# Substitutions in a nanobody against a Cenarchaeum symbiosum protein

The target was the pyridoxamine 5'-phosphate oxidase N-terminal domain-containing protein from Cenarchaeum symbiosum.

Target sequence: MEEPKPFPKQDRDEFLKKQKLLRLATTCPDGTPHVVPVWYEYANGKINIGTNTGTQKARNVKSCPRAGFCVDEGVDAPGVTAVAGSGSANVILDSNVVRNIENSILSRYPMTNTSTGEILDLTDCIIEITPDKYYSW

Starting nanobody, numbered sequentially: EVQLQESGGGLVQAGGSLRLSCAASGRISSDMSMGWFRQAPGKEREFVAEIYLDDSSTYYADSVKGRFTISRDNAKNTVYLQMNSLKPEDTAVYYCAALDYSAGYNIYWGQGTQVTVSS

The predicted pose of the binder on its target:
């Protein structure tokens, strides 16, 4: 097989809901790509990432409201599975919305070294990605 | 891993000033900040100030705005907290922290330094 087939929408959505790490790509004002691993939640067709307005990824979304993403598993061909894409991005600042979404995100991850309360105190925004392109294989 | 060493705590009269230092060793990422938290007896640990290591942007708790200043020495991976116009209410153990906002959301803590503000 020369190229992998895209996932059907339901399988793509299931893959995005199950995975634990997303590689988030944002664009600095000078055009430099910034890529970091993040915790996330995929719900209602959107990708949500809790963070702080002072972070590079949040500043990048404010100046350029587009983001890319990649979620994958496996390391050996043909065993690599991935969903990647891009979309519009928005920074949500409403404190009640931020707290509710961050709690939902954190429920997906066991915590041993940093308490949920400490993370919530530091989280002042959500990056919300509305994907409009998907690639899978 | 990041390791943190605080210094500069002590006893000072109300209205006085004190400067805390925190030296960091280890690996620093572009999505990290360093900062200060404090814990008074019988209270939960609370945020005081932070500075982002990529662009030196600063953030402060409302209770210290205008009185405290966080800064850094880029060459030494050291952050400072200049505390002016100190009040008895500022008495606490002050903890340096390094905060990693990427996956894992790790917070690295120092051992703390006591600041006591007498009337």

All structures and binding outcomes here were predicted by computation, and none came from an experiment.

## Variant 1: D31E and A103P

Computed against the starting design, the binder substitutions D31E and A103P were positive for binding. In CDR1, the longer E31 kept the salt bridge to target K57 and also reached H34 and V36. In CDR3, proline, which lacks a backbone NH, gave up alanine's hydrogen bond to target P37 but extended the packing from P37 and V38 to L21 and W39. Either substitution could have helped, and this variant became the baseline.

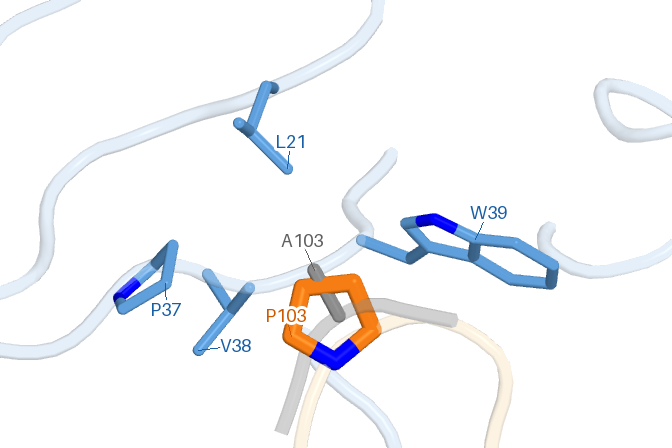
A103P is shown with target L21, P37, V38 and W39, with the old side chain gray, the new one orange and target residues blue. Only one of the repeated predictions is pictured each time, with dashes for its possible hydrogen bonds; a bond that most other predictions lack is treated as absent in the text.

## Variant 2: Y52L and Y105E

In silico, Y52L with Y105E lowered affinity sharply. Binder Y52, in CDR2, had rested against target G54 and T55, and Y105, in CDR3, against target I119. The variant could not be placed reliably on the target, so no new contacts could explain the loss. The baseline stood.

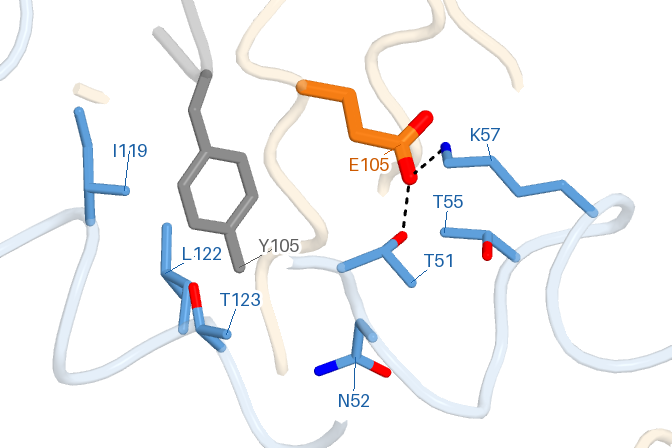
Y105E is shown with target residues including T51, I119 and L122.

## Variant 3: P103G and G104D

Once P103G and G104D were made, the binder was predicted to grip far more loosely than the baseline. No trustworthy complex emerged. Glycine removed the ring that had fitted the nonpolar patch around target V38, and aspartate added charge where G104 had grazed target W39. Neither was kept.

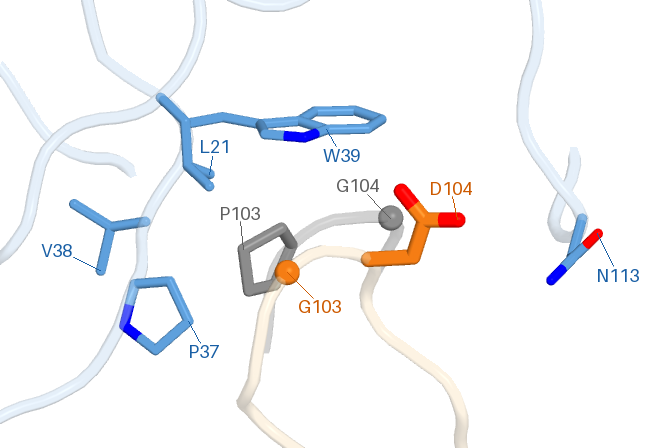
P103G and G104D are shown with target L21, P37, V38, W39 and N113.

## Variant 4: Y52F and D55S

Predicted affinity with Y52F and D55S, both in CDR2, showed a large improvement over the baseline. F52 lay against target N52 as well as G54 and T55. S55 exchanged aspartate's salt bridge to target R59 for contact with Q56 and a hydrogen bond to the G54 backbone. Binder D54 also left R59 for Q56. A less polar ring and a small neutral donor may have suited this target loop, and the pair entered the baseline together.

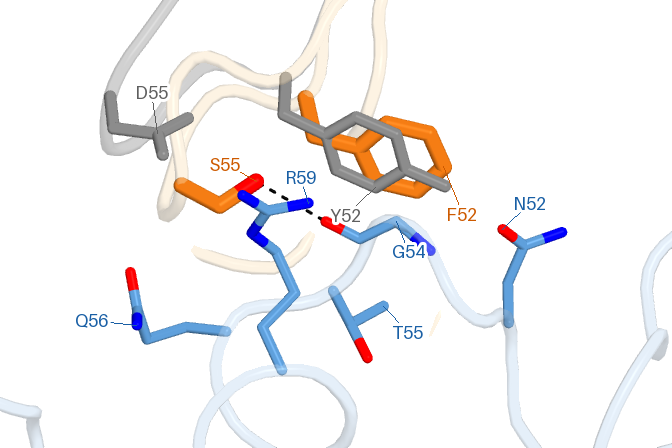
Y52F and D55S are shown with target N52, G54, T55, Q56 and R59.

## Variant 5: F52Y and Y101H

With F52Y and Y101H, modelled binding came out weaker than for the baseline. Y52 kept phenylalanine's contacts. In CDR3, H101 stayed against target N52 and T55 and hydrogen-bonded to N52, but the smaller ring lost tyrosine's reach to L122. The pair was dropped.

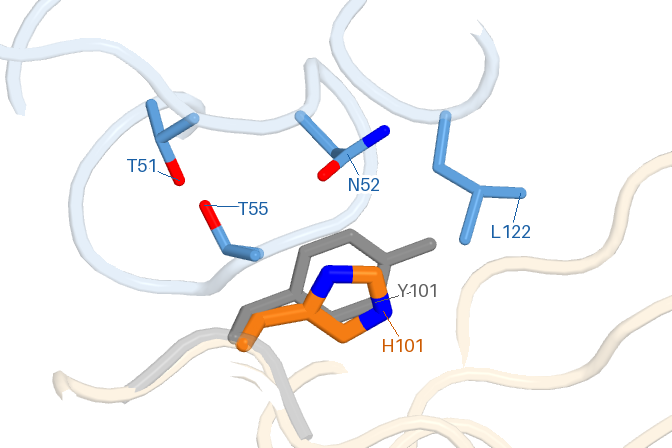
Y101H is shown with target T51, N52, T55 and L122.

## Variant 6: E31Q and Y59W

Against the target, E31Q and Y59W made for a much worse predicted binder. Neutral Q31 hydrogen-bonded to target H34 but lost V36 and the K57 salt bridge. In CDR2, the bulkier W59 met target T53 instead of G54, and binder S55 lost its contacts. Lost charge or added bulk could have been responsible, and the baseline stayed.

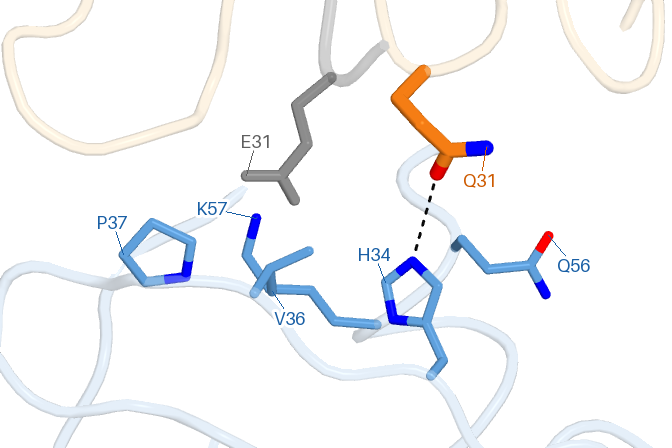
E31Q is shown with target H34, V36, P37, Q56 and K57.

## Variant 7: F52Y and Y101L

Computed against the baseline, F52Y with Y101L was strongly negative for binding and was discarded. Y52 added a hydrogen bond to target N52, but L101 only brushed N52 and T55 and missed L122. Variant 5 shared F52Y, so the steeper fall here suggested that leucine replaced Y101 less well than the flat, polar histidine.

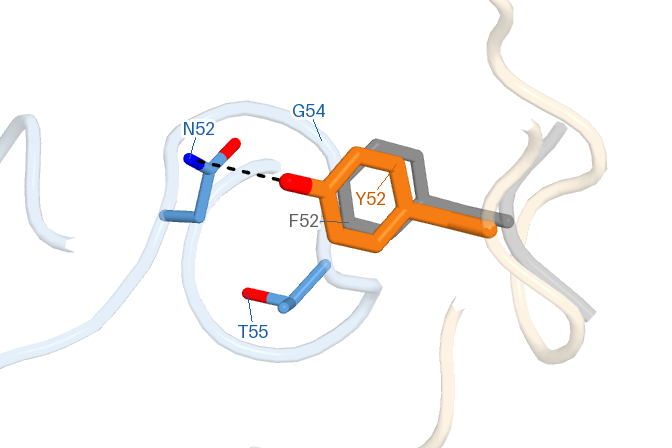
F52Y is shown with target N52, G54 and T55.

## Variant 8: F52S and P103M

In silico, F52S with P103M greatly reduced affinity. The small S52 retained only target G54, and the flexible M103 only target P37. The binder shifted and made new hydrogen bonds through CDR1, which apparently could not repay the lost packing. The baseline was retained.

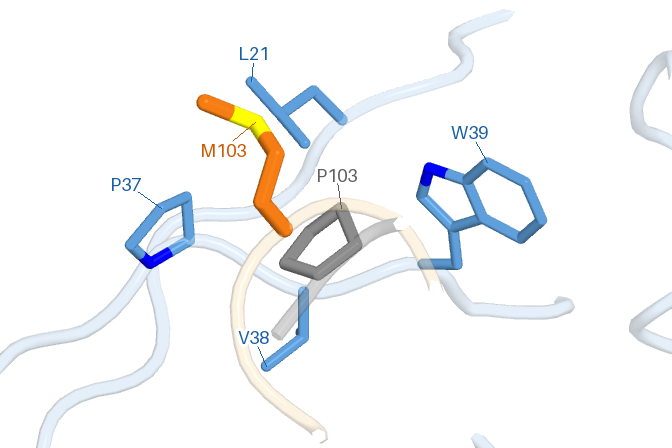
P103M is shown with target L21, P37, V38 and W39.

## Variant 9: Y105A and N106D

Once Y105A and N106D were made in CDR3, the expected grip was looser than the baseline's. A105 still touched target I119 but lost tyrosine's contact with W39 and its hydrogen bonds to G50 and T114. Binder D106, like the asparagine before it, hardly met the target. The binder also moved, and neither substitution was kept.

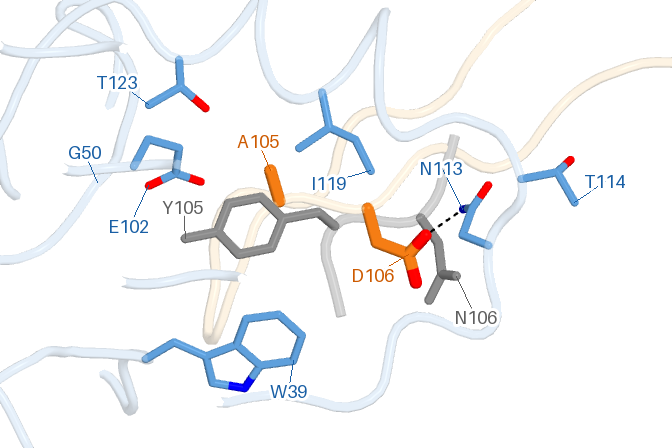
Y105A and N106D are shown with target residues including W39, G50, N113, T114 and I119.

## Variant 10: P103I and G104T

Predicted affinity with P103I and G104T showed a steep decline from the baseline. I103 held target L21 and P37 but lost V38 and W39, although T104 now leaned on W39. Branched side chains may have disturbed a turn that proline and glycine favored. Both were set aside.

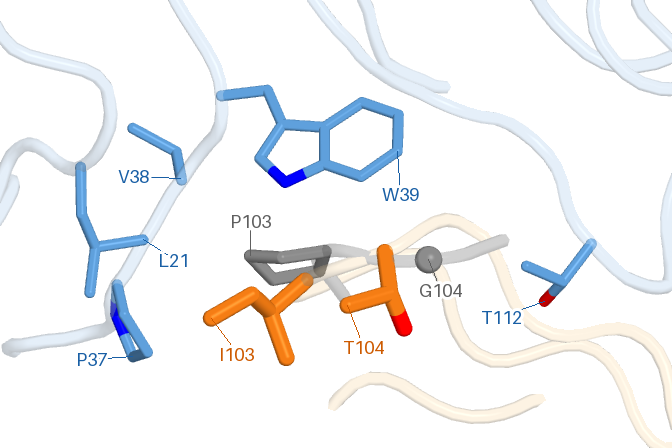
P103I and G104T are shown with target L21, P37, V38, W39 and T112.

## Variant 11: L99W and S102G

With L99W and S102G in CDR3, computed binding came out stronger than for the baseline. W99 met target L122, as leucine had, and G102 skimmed target P37 where serine had made no lasting contact. The binder repositioned, bringing framework F37 against target E118 and L122 and framework R45 against E118, while E31 lost its salt bridge to target K57. Broader packing on the target helix may have outweighed that loss. Both substitutions joined the baseline.

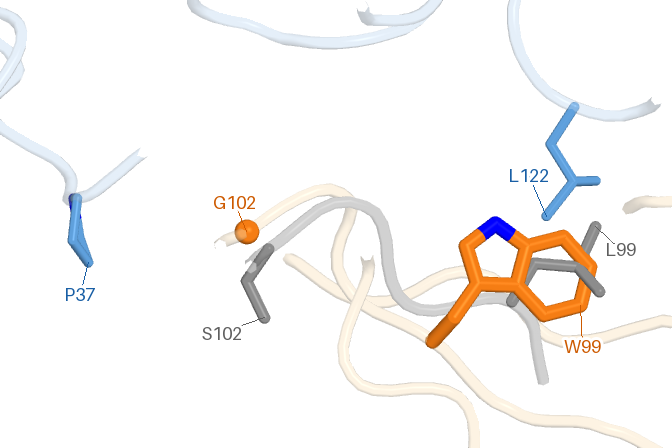
L99W and S102G are shown with target P37 and L122.

## Variant 12: Y59T and Y101E

Y59T and Y101E made for a worse predicted binder than the new baseline. T59 lost tyrosine's faint contacts. E101 formed a salt bridge with target K57 but left N52 and L122, and binder F52 also lost packing. The new charge pair apparently did not compensate, and the variant was dropped.

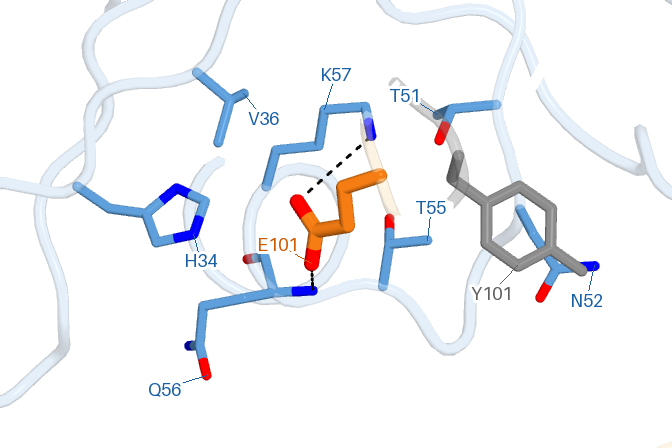
Y101E is shown with target residues including N52, T55, Q56 and K57.

## Variant 13: Y59H and P103M

Computed against the baseline, Y59H with P103M was negative for binding. H59 made no persistent contact, while M103 reached target L21, P37 and W39 but missed V38. Proline's compact shape may have mattered beyond its nonpolar character. The baseline held.

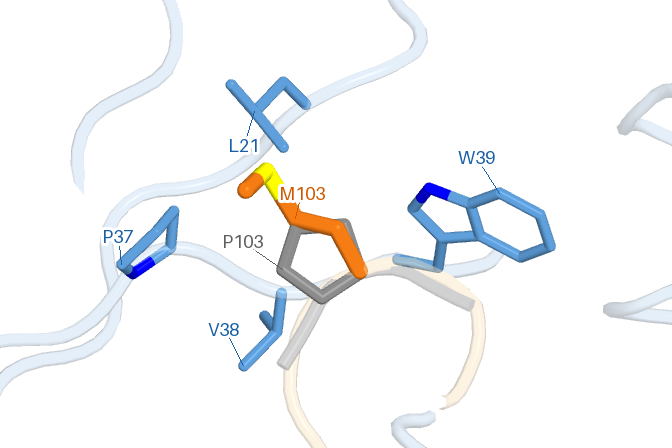
P103M is shown with target L21, P37, V38 and W39.

## Variant 14: F52Y and Y59L

In silico, F52Y with Y59L lowered affinity. Y52 hydrogen-bonded to target N52 but lost phenylalanine's packing across N52, G54 and T55, and L59 made no stable contact. Every return to Y52 had accompanied a decline, though always beside another substitution. Neither change was carried forward.

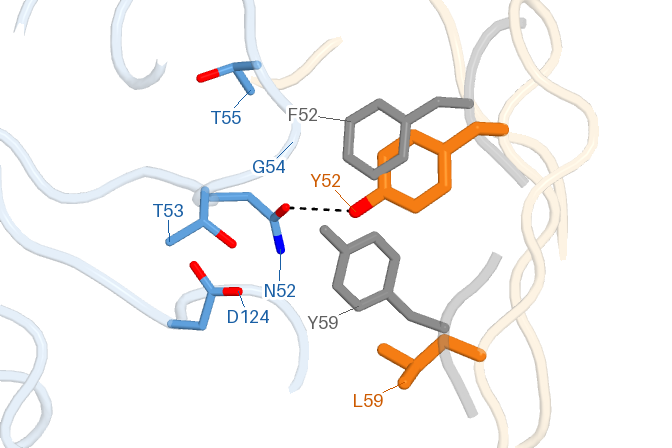
F52Y and Y59L are shown with target N52, T53, G54, T55 and D124.

## Variant 15: G104D and Y105K

Once G104D and Y105K were made, the binder was predicted to grip about as tightly as the baseline, which stayed in place. D104 only grazed target W39. K105 lost target T51, L122 and T123 but kept G50 and I119, adding contacts with W39 and L106 and a salt bridge to E102. Lysine's long stem and charged tip plausibly stood in for tyrosine's ring and hydroxyl.

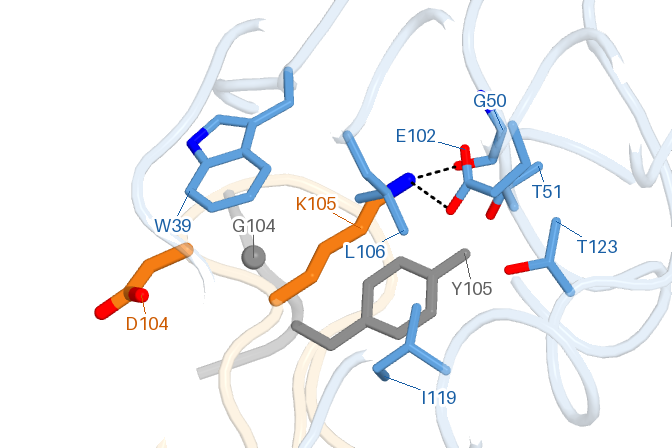
Y105K and G104D are shown with target residues including W39, G50, E102, L106 and I119.

## Variant 16: F52M and Y101M

Predicted affinity with F52M and Y101M fell far below the baseline. M52 lost target N52. M101 touched target T51, N52, T55 and T123 but lost L122 and the hydrogen bonds to N52 and K57. Flexible chains seemed poor replacements for the aromatic pair and were not kept.

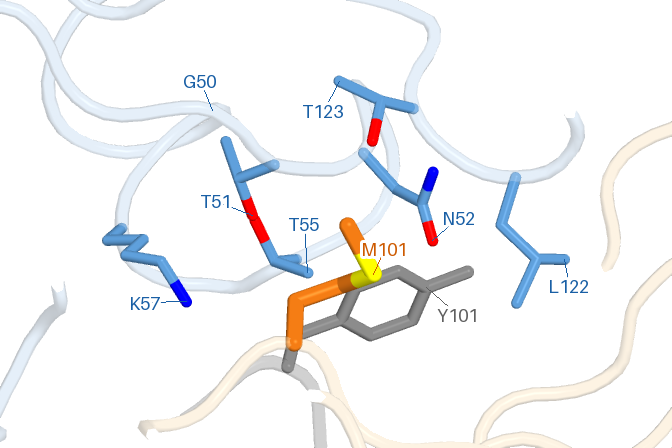
Y101M is shown with target residues including T51, N52, T55, K57 and L122.

## Variant 17: E31M and Y101I

With E31M and Y101I, modelled binding came out far weaker than for the baseline. M31 traded a hydrogen bond to target H34 for contact with V36. I101 kept target T55 and K57 but lost N52 and L122. The binder shifted, shedding framework packing against target E118 and L122, and the variant was discarded.

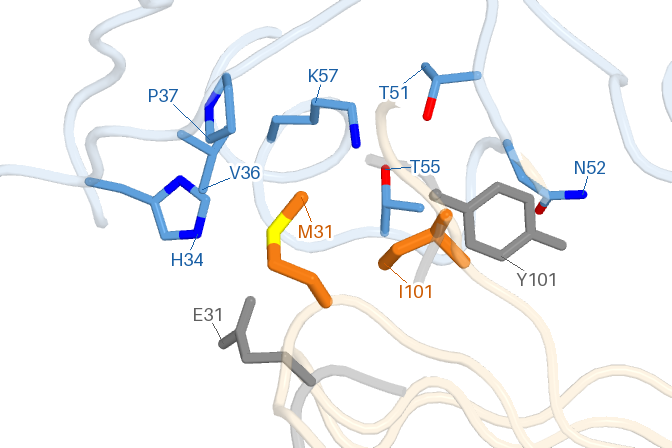
Y101I and E31M are shown with target residues including H34, V36, N52, T55 and K57.

## Variant 18: Y59S and Y101T

Y59S and Y101T made for a much worse predicted binder than the baseline. S59 had no lasting contact, and the short T101 engaged only target T51, apparently unable to span the surface tyrosine had covered. The binder moved, its F37 and R45 parting from target E118. Neither substitution was kept.

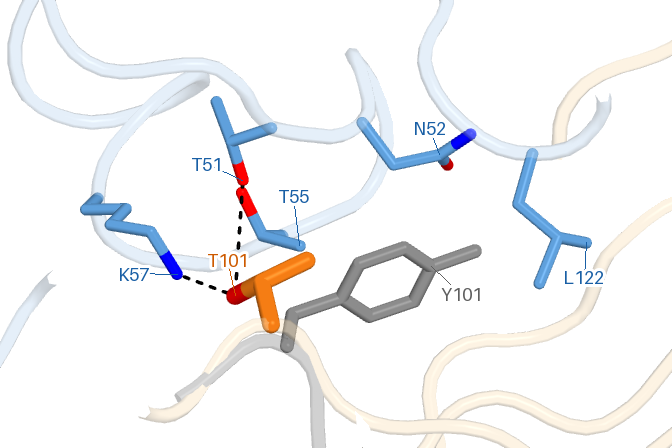
Y101T is shown with target T51, N52, T55, K57 and L122.

## The final design

Variant 11 was the best overall, carrying D31E, Y52F, D55S, L99W, S102G and A103P. Its interface was modelled with confidence, and it was predicted to bind far better than the start.

Final sequence: EVQLQESGGGLVQAGGSLRLSCAASGRISSEMSMGWFRQAPGKEREFVAEIFLDSSSTYYADSVKGRFTISRDNAKNTVYLQMNSLKPEDTAVYYCAAWDYGPGYNIYWGQGTQVTVSS

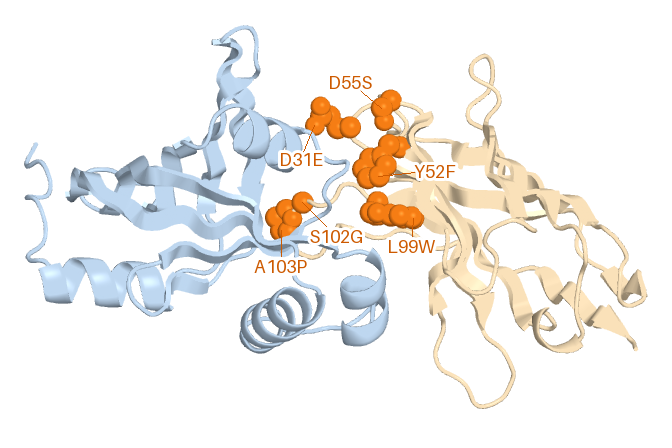
The whole final complex is shown with the target pale blue, the binder pale orange and side chains that differ from the start as orange spheres.

## What the predictions favored

Because substitutions came in pairs, preferences at single positions remained inferences. In CDR3, the predictions favored tyrosine at 101, bridging target N52, T55 and L122, and compact proline at 103 against target L21, P37, V38 and W39. Binder position 105 suited a long side chain with a polar tip, either tyrosine or, alongside D104, lysine. W99 with G102 accompanied a fit in which the framework helped cover the target helix around E118 and L122.

Elsewhere in the binder, the predictions favored phenylalanine at 52 against the target's N52 to T55 loop, paired with serine at 55, and glutamate at 31 near target H34. Y59 seemed worth keeping, although its light contacts did not explain why. The changes to avoid were replacing F52, Y101 or P103, cutting Y105 back to alanine, and giving up broad ring packing for a new hydrogen bond or salt bridge at 52 or 101.